# Designing a minibinder against thiamine-phosphate synthase

The target is thiamine-phosphate synthase from the Bacteroidota/Chlorobiota group.

Target sequence: MISKLQYITQDIPDRTHAELAGEACLHGISWVQFRSKLLKGDDLIKSALDVKNICTYYKSIFIINDYVRLAKEIKADGVHLGKSDITPIEARKILGSGFLIGGTANTFEDILSLHEQGVDYIGLGPFRFTETKKNLSPILGIDGYKEIVSKCREHEIDIPIIAIGGIIESDVEEIMQTGVYGIAVSSVITNSSNKKKTVASLHATMNTMNTLLRNIKF

Starting binder sequence: SKEELKDEIIDAVKKIFELSPGATPEGFEEAKEEVKDLVEVSDIDIIERMLESVRRILEKVKRAQ

Structure prediction before any mutation:
Amino acid sequence: MISKLQYITQDIPDRTHAELAGEACLHGISWVQFRSKLLKGDDLIKSALDVKNICTYYKSIFIINDYVRLAKEIKADGVHLGKSDITPIEARKILGSGFLIGGTANTFEDILSLHEQGVDYIGLGPFRFTETKKNLSPILGIDGYKEIVSKCREHEIDIPIIAIGGIIESDVEEIMQTGVYGIAVSSVITNSSNKKKTVASLHATMNTMNTLLRNIKF
Amino acid sequence: SKEELKDEIIDAVKKIFELSPGATPEGFEEAKEEVKDLVEVSDIDIIERMLESVRRILEKVKRAQ
């Protein structure tokens, strides 16, 4: 069963992706997505291998963003595919049944397509506007997540939905109340001055909400 | 005071279930056991945050009455 909290690495000046992953895993992260927009060629491969070695040491799930053939070559646990990447069906042909495949969704219609293509989880966003998104999809907010989760329930779609996009620690309680399976974060953990406390607080909030929500309505 | 905080969380969860349509005694017992497990593995400041979160949910449920 995949974790409810995914950490996504970043391109940070003077920091390696492996350092970021190592700090996150040391403090309780068990699900890591390697994501780099700046690294290329051999540097990308080396960085991905270094992150994989960290995840192996901590027994964390290791996901590669975009690069399907790299994921196969270095034996990652899975991939996360954006809308401009190869399709989940095509990625499954390359990777086989043993890999996790995640897909990006912005709408319920995107979720229907990904469900038909057999993804293992869905990254649904953006929750909030961020400066890193030049060609912005409409922000979902709390109401957007509630509506989409309700539609998934009506269609008997039970694939884990992971909320993503501009999430900060104070959002998590309300996001979990929408019924999403979990969250994906980057800067919240990367930039924390006390990663142990931040990760513990995120887990506690998410687990407490999950306990309550299974048995009550809001 | 870890034990005291656990009791306060469980008391708040009990009130939430009493006020919630569709809640069952079986559901409350499951939630109680999950709270005990979470408290057992958590530092006291994290348990304090759990209590604050549960109390916010209780207030939300009360307002929905």
């Amino acid at each position: 069963m995949i974790s409810k909290l995914q950490y996504i690495t970043q391109d940070i000046p003077d920091r390696t992706h492996a350092e970021l992953a190592g700090e996150a895993c040391l403090h309780g992260i068990s699900w890591v997505q390697f994501r780099s927009k700046l690294l290329k060629g051999d540097d990308l491969i080396k960085s991905a291998l270094d992150v994989k070695n960290i995840c192996t040491y901590y027994k964390s799930i290791f996901i590669i963003n975009d690069y399907v053939r790299l994921a196969k070559e270095i034996k990652a646990d899975g991939v996360h595919l954006g809308k401009s990447d190869i399709t989940p069906i095509e990625a499954r042909k390359i990777l086989g049944s043993g890999f996790l495949i995640g897909g990006t969704a912005n709408t319920f219609e995107d979720i229907l397509s990904l469900h038909e293509q057999g993804v293992d989880y869905i990254g649904l966003g953006p929750f909030r506007f961020t400066e890193t998104k030049k060609n912005l999809s409409p922000i979902l907010g709390i109401d957007g997540y509630k509506e989409i989760v309700s539609k998934c329930r009506e269609h008997e779609i039970d694939i884990p939905i992971i909320a993503i996009g501009g999430i900060i620690e104070s959002d998590v309680e309300e996001i979990m109340q929408t019924g999403v399976y979990g969250i994906a974060v980057s800067s919240v953990i990367t930039n924390s001055s006390n990663k142990k406390k931040t990760v513990a607080s995120l887990h506690a909030t998410m687990n407490t909400m999950n306990t309550l929500l299974r048995n009550i309505k809001f | 005071s870890k034990e005291e905080l656990k009791d306060e969380i469980i008391d708040a969860v009990k009130k939430i279930f009493e006020l919630s349509p569709g809640a069952t005694p079986e559901g409350f017992e499951e939630a109680k056991e999950e709270v005990k497990d979470l408290v057992e593995v958590s530092d006291i400041d994290i348990i304090e945050r759990m209590l604050e979160s549960v109390r916010r949910i209780l207030e939300k449920v009360k307002r929905a009455q």

All structures and outcomes here are computed predictions, not laboratory measurements.

## Trial 1: E34R

Q: Does the binder's E34R variant hold onto the target as well as before?

A: No, it is predicted to hold on far less well. In binder helix 2, E34 rests against and hydrogen-bonds to target T211, and forms a salt bridge with target R214. With arginine, the binder has no reliable placement, plausibly because repulsion from R214 replaces attraction.

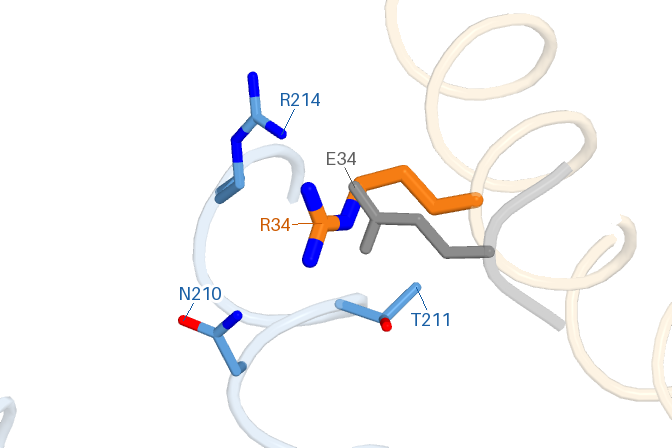
E34R near target N210, T211 and R214, with the old side chain gray, the new one orange and target residues blue. Throughout, dashed lines are the polar contacts of just the one model drawn; the text counts only contacts that most of the models share.

## Trial 2: S53F

Q: What happens to binding if S53F is introduced?

A: Predicted binding decreases sharply. S53 in binder helix 3 hydrogen-bonds to target E173. Phenylalanine cannot make that bond and may be too bulky here, though the variant's position is too uncertain to tell.

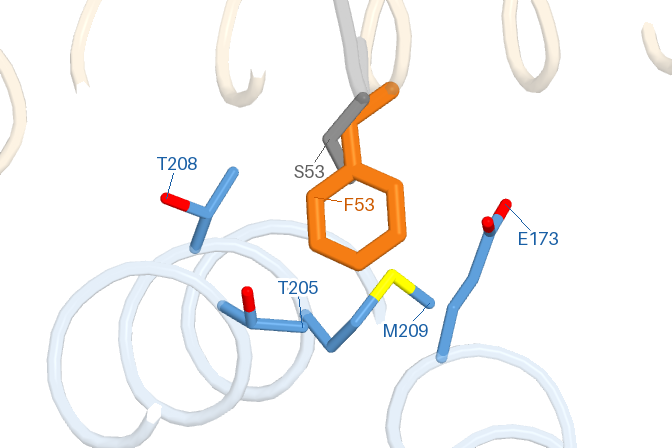
S53F near target E173, T205, T208 and M209.

## Trial 3: E34Y and S53K

Q: Is E34Y with S53K an upgrade over the running best?

A: No, it is a large predicted downgrade. The replacements remove both the acid that pairs with target R214 and the hydroxyl that bonds to target E173. No dependable complex emerges, and neither replacement can be blamed separately.

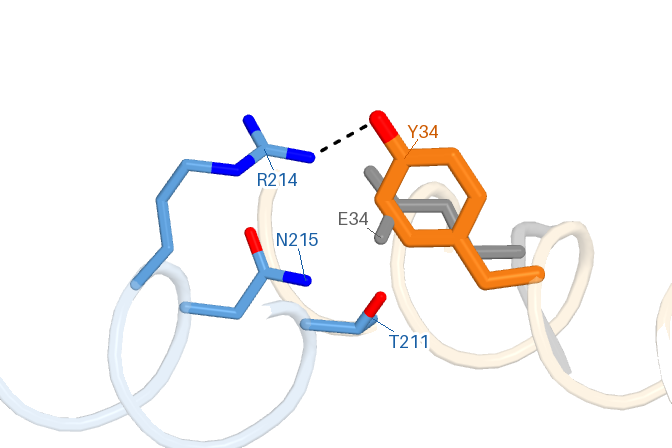
E34Y near target T211, R214 and N215.

## Trial 4: M50R

Q: True or false: compared with the running best, M50R changes binding very little.

A: False; modelled binding deteriorates greatly. M50 in binder helix 3 lies against target A204, and the variant finds no convincing binding position. Burying a charge against this small nonpolar residue is probably costly.

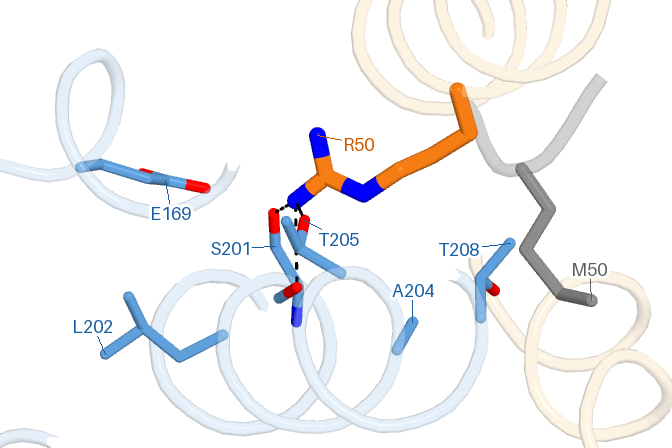
M50R near target E169, S201, L202, A204, T205 and T208.

## Trial 5: S42Y

Q: Is binding impaired by S42Y?

A: Not at all; it is predicted to be enhanced. S42, in a binder loop, has no consistent target partner. Tyrosine reaches target A200 and A204 and hydrogen-bonds to target N207. These contacts may help, although the benefit could also come from changing the loop itself. S42Y joins the running best.

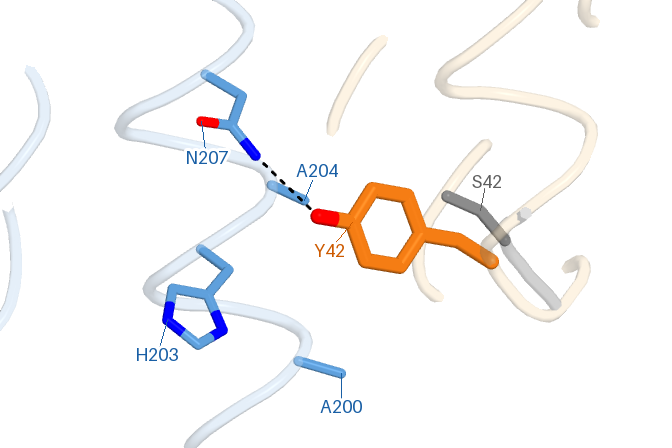
S42Y near target A200, H203, A204 and N207.

## Trial 6: Y42I and R49S

Q: Does the variant with Y42I and R49S hold on as well as the running best?

A: No, its computed hold is much weaker. Isoleucine only grazes target A204, giving up tyrosine's other contacts. In binder helix 3, serine loses R49's salt bridge to target E169 and hydrogen bond to target S201. Binder L38 also shifts from target N207 to A204. Either replacement could be responsible, and neither is kept.

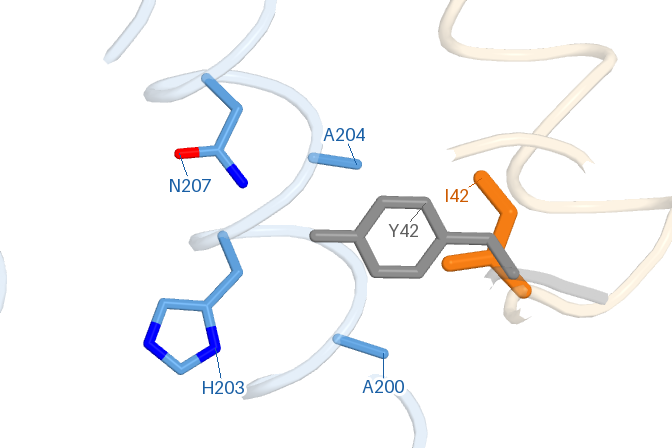
Y42I near target A200, H203, A204 and N207.

## Trial 7: D45N

Q: Suppose D45N is introduced. What happens to binding?

A: Binding is predicted to fall steeply. D45 in binder helix 3 forms a salt bridge with target K197. Asparagine makes no lasting contact, and binder Y42 loses touch with target A200. Since the two side chains are similar in size, the negative charge appears to be what matters.

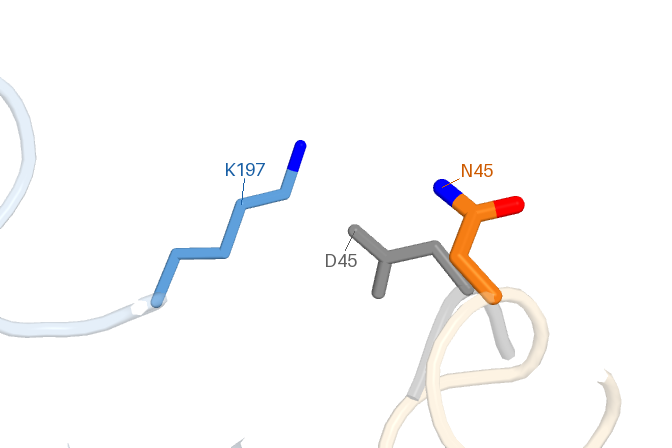
D45N near target K197.

## Trial 8: E30Y

Q: Is E30Y an upgrade over the running best?

A: No, it is a predicted sideways move. E30 in binder helix 2 pairs with target R214 in the starting design, but only brushes R214 and N215 in the running best. Tyrosine finds no stable partner, suggesting that this position contributes little. E30 stays.

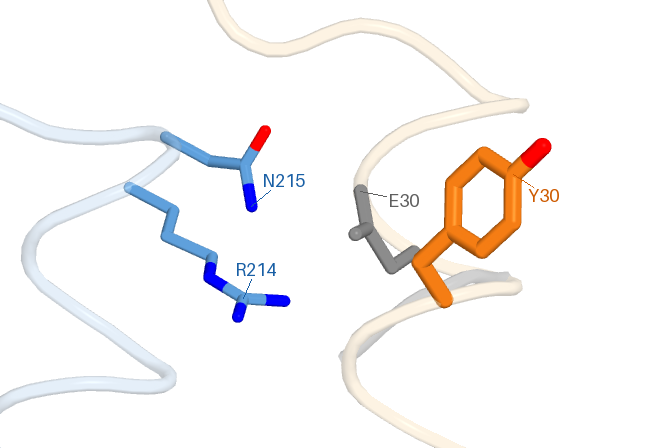
E30Y near target R214 and N215.

## Trial 9: F17R and I46N

Q: True or false: F17R with I46N changes binding very little.

A: False; predicted binding deteriorates severely. F17 in binder helix 1 sits against target N215 and I216, while I46 in helix 3 covers target A200 and S201. With both made polar, the binder cannot be placed reliably. Lost hydrophobic packing is a likely cause, but each replacement's share is unknown.

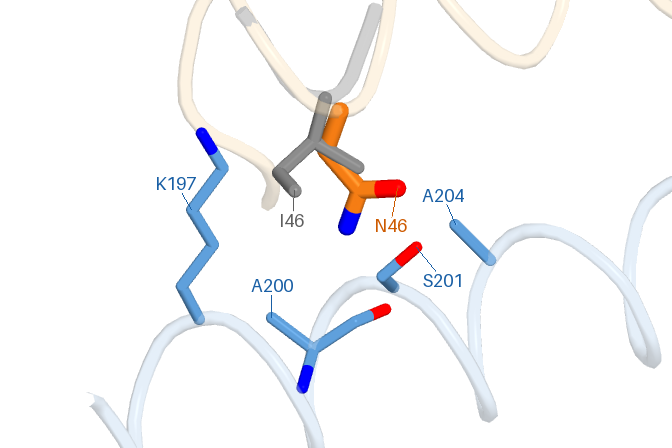
I46N near target K197, A200, S201 and A204, with the variant laid onto the earlier design's pose.

## Trial 10: G27Q

Q: Is binding impaired by G27Q?

A: No, modelled binding is enhanced. G27 in binder helix 2 scarcely reaches target N215, whereas glutamine lies against it and forms a hydrogen bond, a natural match between amides. Elsewhere, binder V54 meets target L212, and binder K60 and V61 meet target F218, although binder I46 leaves target S201. Both the bond and the wider packing may help. G27Q is carried forward.

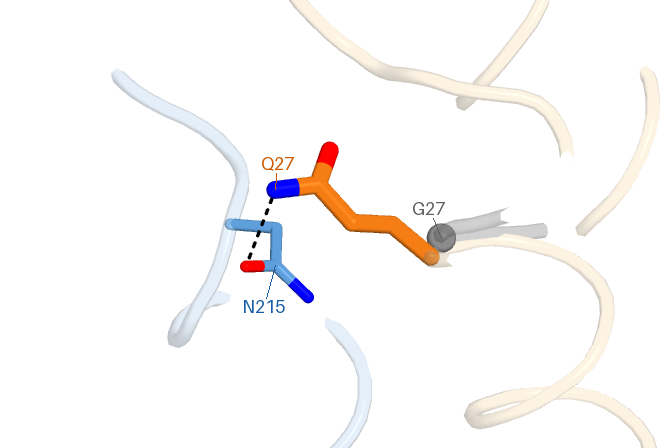
G27Q near target N215.

## Trial 11: I46N

Q: With I46N as its only new replacement, does the binder hold on as well as before?

A: No, it is expected to hold on far less well. Binder residue 46 trades target A200 for A204. Binder Y42 also loses A200, and binder I16 loses target L212. Binder R49 is no longer near the like-charged target K197, but any relief is insufficient. I46N is thus damaging without F17R, probably because this patch prefers a nonpolar side chain.

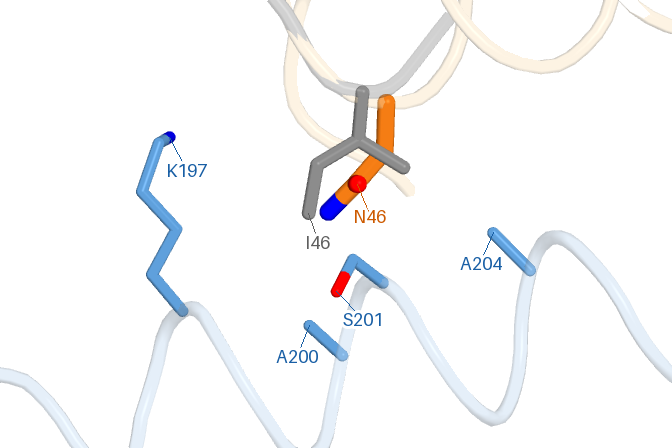
I46N near target K197, A200, S201 and A204.

## Trial 12: R49F

Q: What happens to binding on introducing R49F?

A: Computed binding decreases greatly. Phenylalanine touches target S201 but loses arginine's hydrogen bond to it and the salt bridge to target E169. Binder I16 and V54 come away from target L212, and binder I57 shifts from target Q177 to E173. Beyond the lost polar bonds, the rigid ring may disturb how the helices sit.

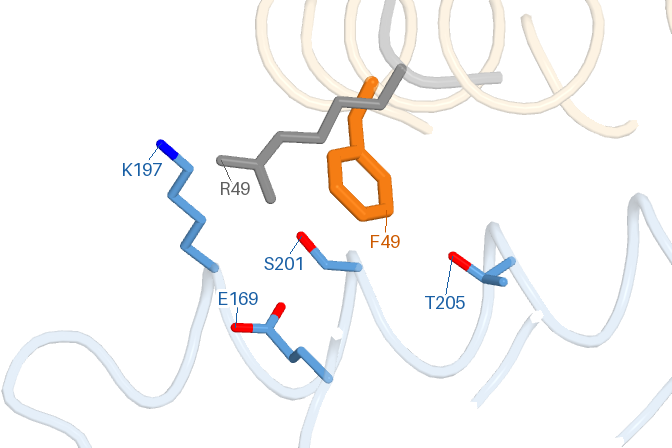
R49F near target E169, K197, S201 and T205.

## Trial 13: Y42D

Q: Is Y42D an upgrade over the running best?

A: Yes, it is a predicted upgrade. Aspartate gives up tyrosine's contacts with target A200, H203, A204 and N207 and makes no persistent ones itself. However, neighboring binder D43 gains packing and a salt bridge with target K197, and binder I46 regains target S201. Residue 42's own contacts do not explain the gain, which may reflect a better loop arrangement. Y42D enters the running best.

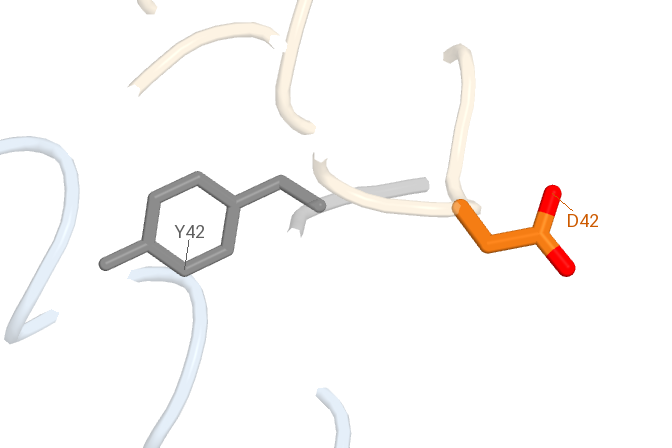
Y42D, with the old binder laid onto the new pose and no target residue close enough to draw.

## Trial 14: V35F and R49M

Q: True or false: V35F with R49M changes binding very little.

A: False; predicted binding improves. V35 in binder helix 2 only skims target T211, while phenylalanine spreads across target T208, T211 and L212. Methionine rests on target S201, giving up arginine's polar bonds but also its like-charge approach to target K197. Binder I46 loses S201. The ring may fill spare space while flexible methionine fits where phenylalanine does not, but neither replacement can be credited alone. Both are kept.

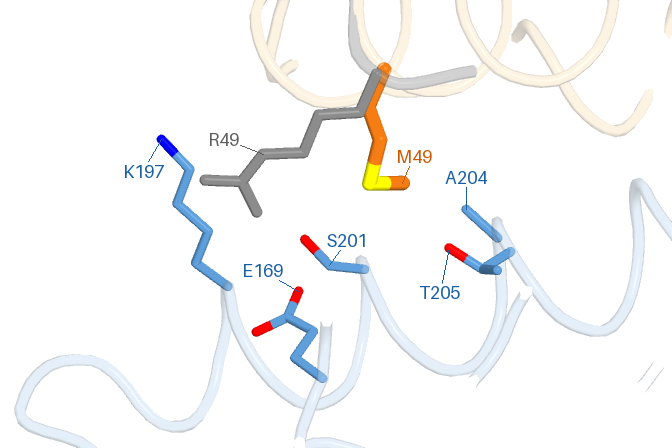
R49M near target E169, K197, S201, A204 and T205.

## Trial 15: M50T

Q: Is binding impaired by M50T?

A: Yes, it is predicted to be impaired. Methionine's packing against target A204 gives way to glancing contact with A204 and T208. Binder F17, M49 and S53 gain contacts with target N215, K197 and T208, respectively, but binder V13 and I16 lose target L212, and binder D43 loses its salt bridge. Threonine is probably too short and polar here, so M50 stays.

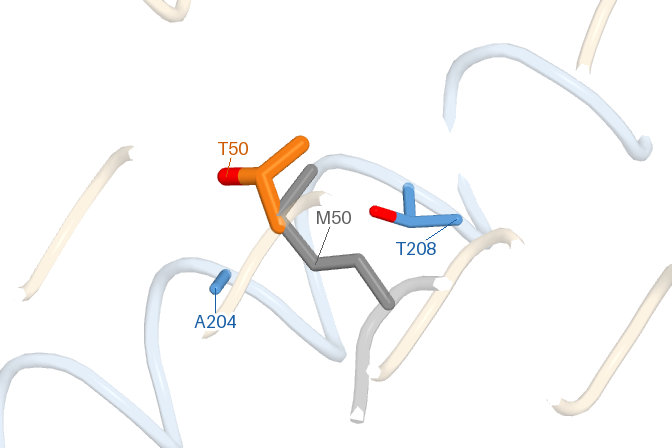
M50T near target A204 and T208.

## The overall best design

The best design comes from trial 14 and is predicted to bind far better than the start. Its net replacements are G27Q, V35F, S42D and R49M.

Final sequence: SKEELKDEIIDAVKKIFELSPGATPEQFEEAKEEFKDLVEVDDIDIIEMMLESVRRILEKVKRAQ

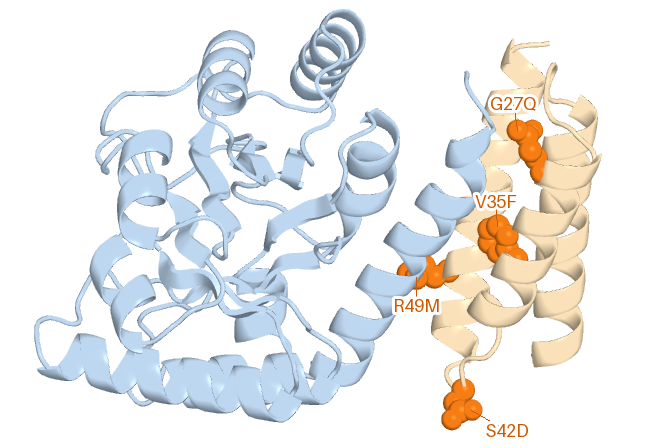
The final complex, with the target pale blue, the binder pale orange and side chains that differ from the start as orange spheres.

## What this target wants from a binder

The predictions favor nonpolar side chains at binder I46 and M50, against target A200 and A204. They also favor acids at binder E34 and D45, facing target R214 and K197, small polar S53 facing target E173, and glutamine at 27, reaching target N215. Binder F35 and M49 are favored as a pair, and aspartate at 42 seems to help indirectly. Binder V13, I16, F17, I57 and V61 cover the hydrophobic target patch around L212, I216 and F218, though none is tested alone.

The predictions argue against removing the negative charge at binder 34 or 45, putting polar residues at 46 or 50, and placing phenylalanine at 49 or 53.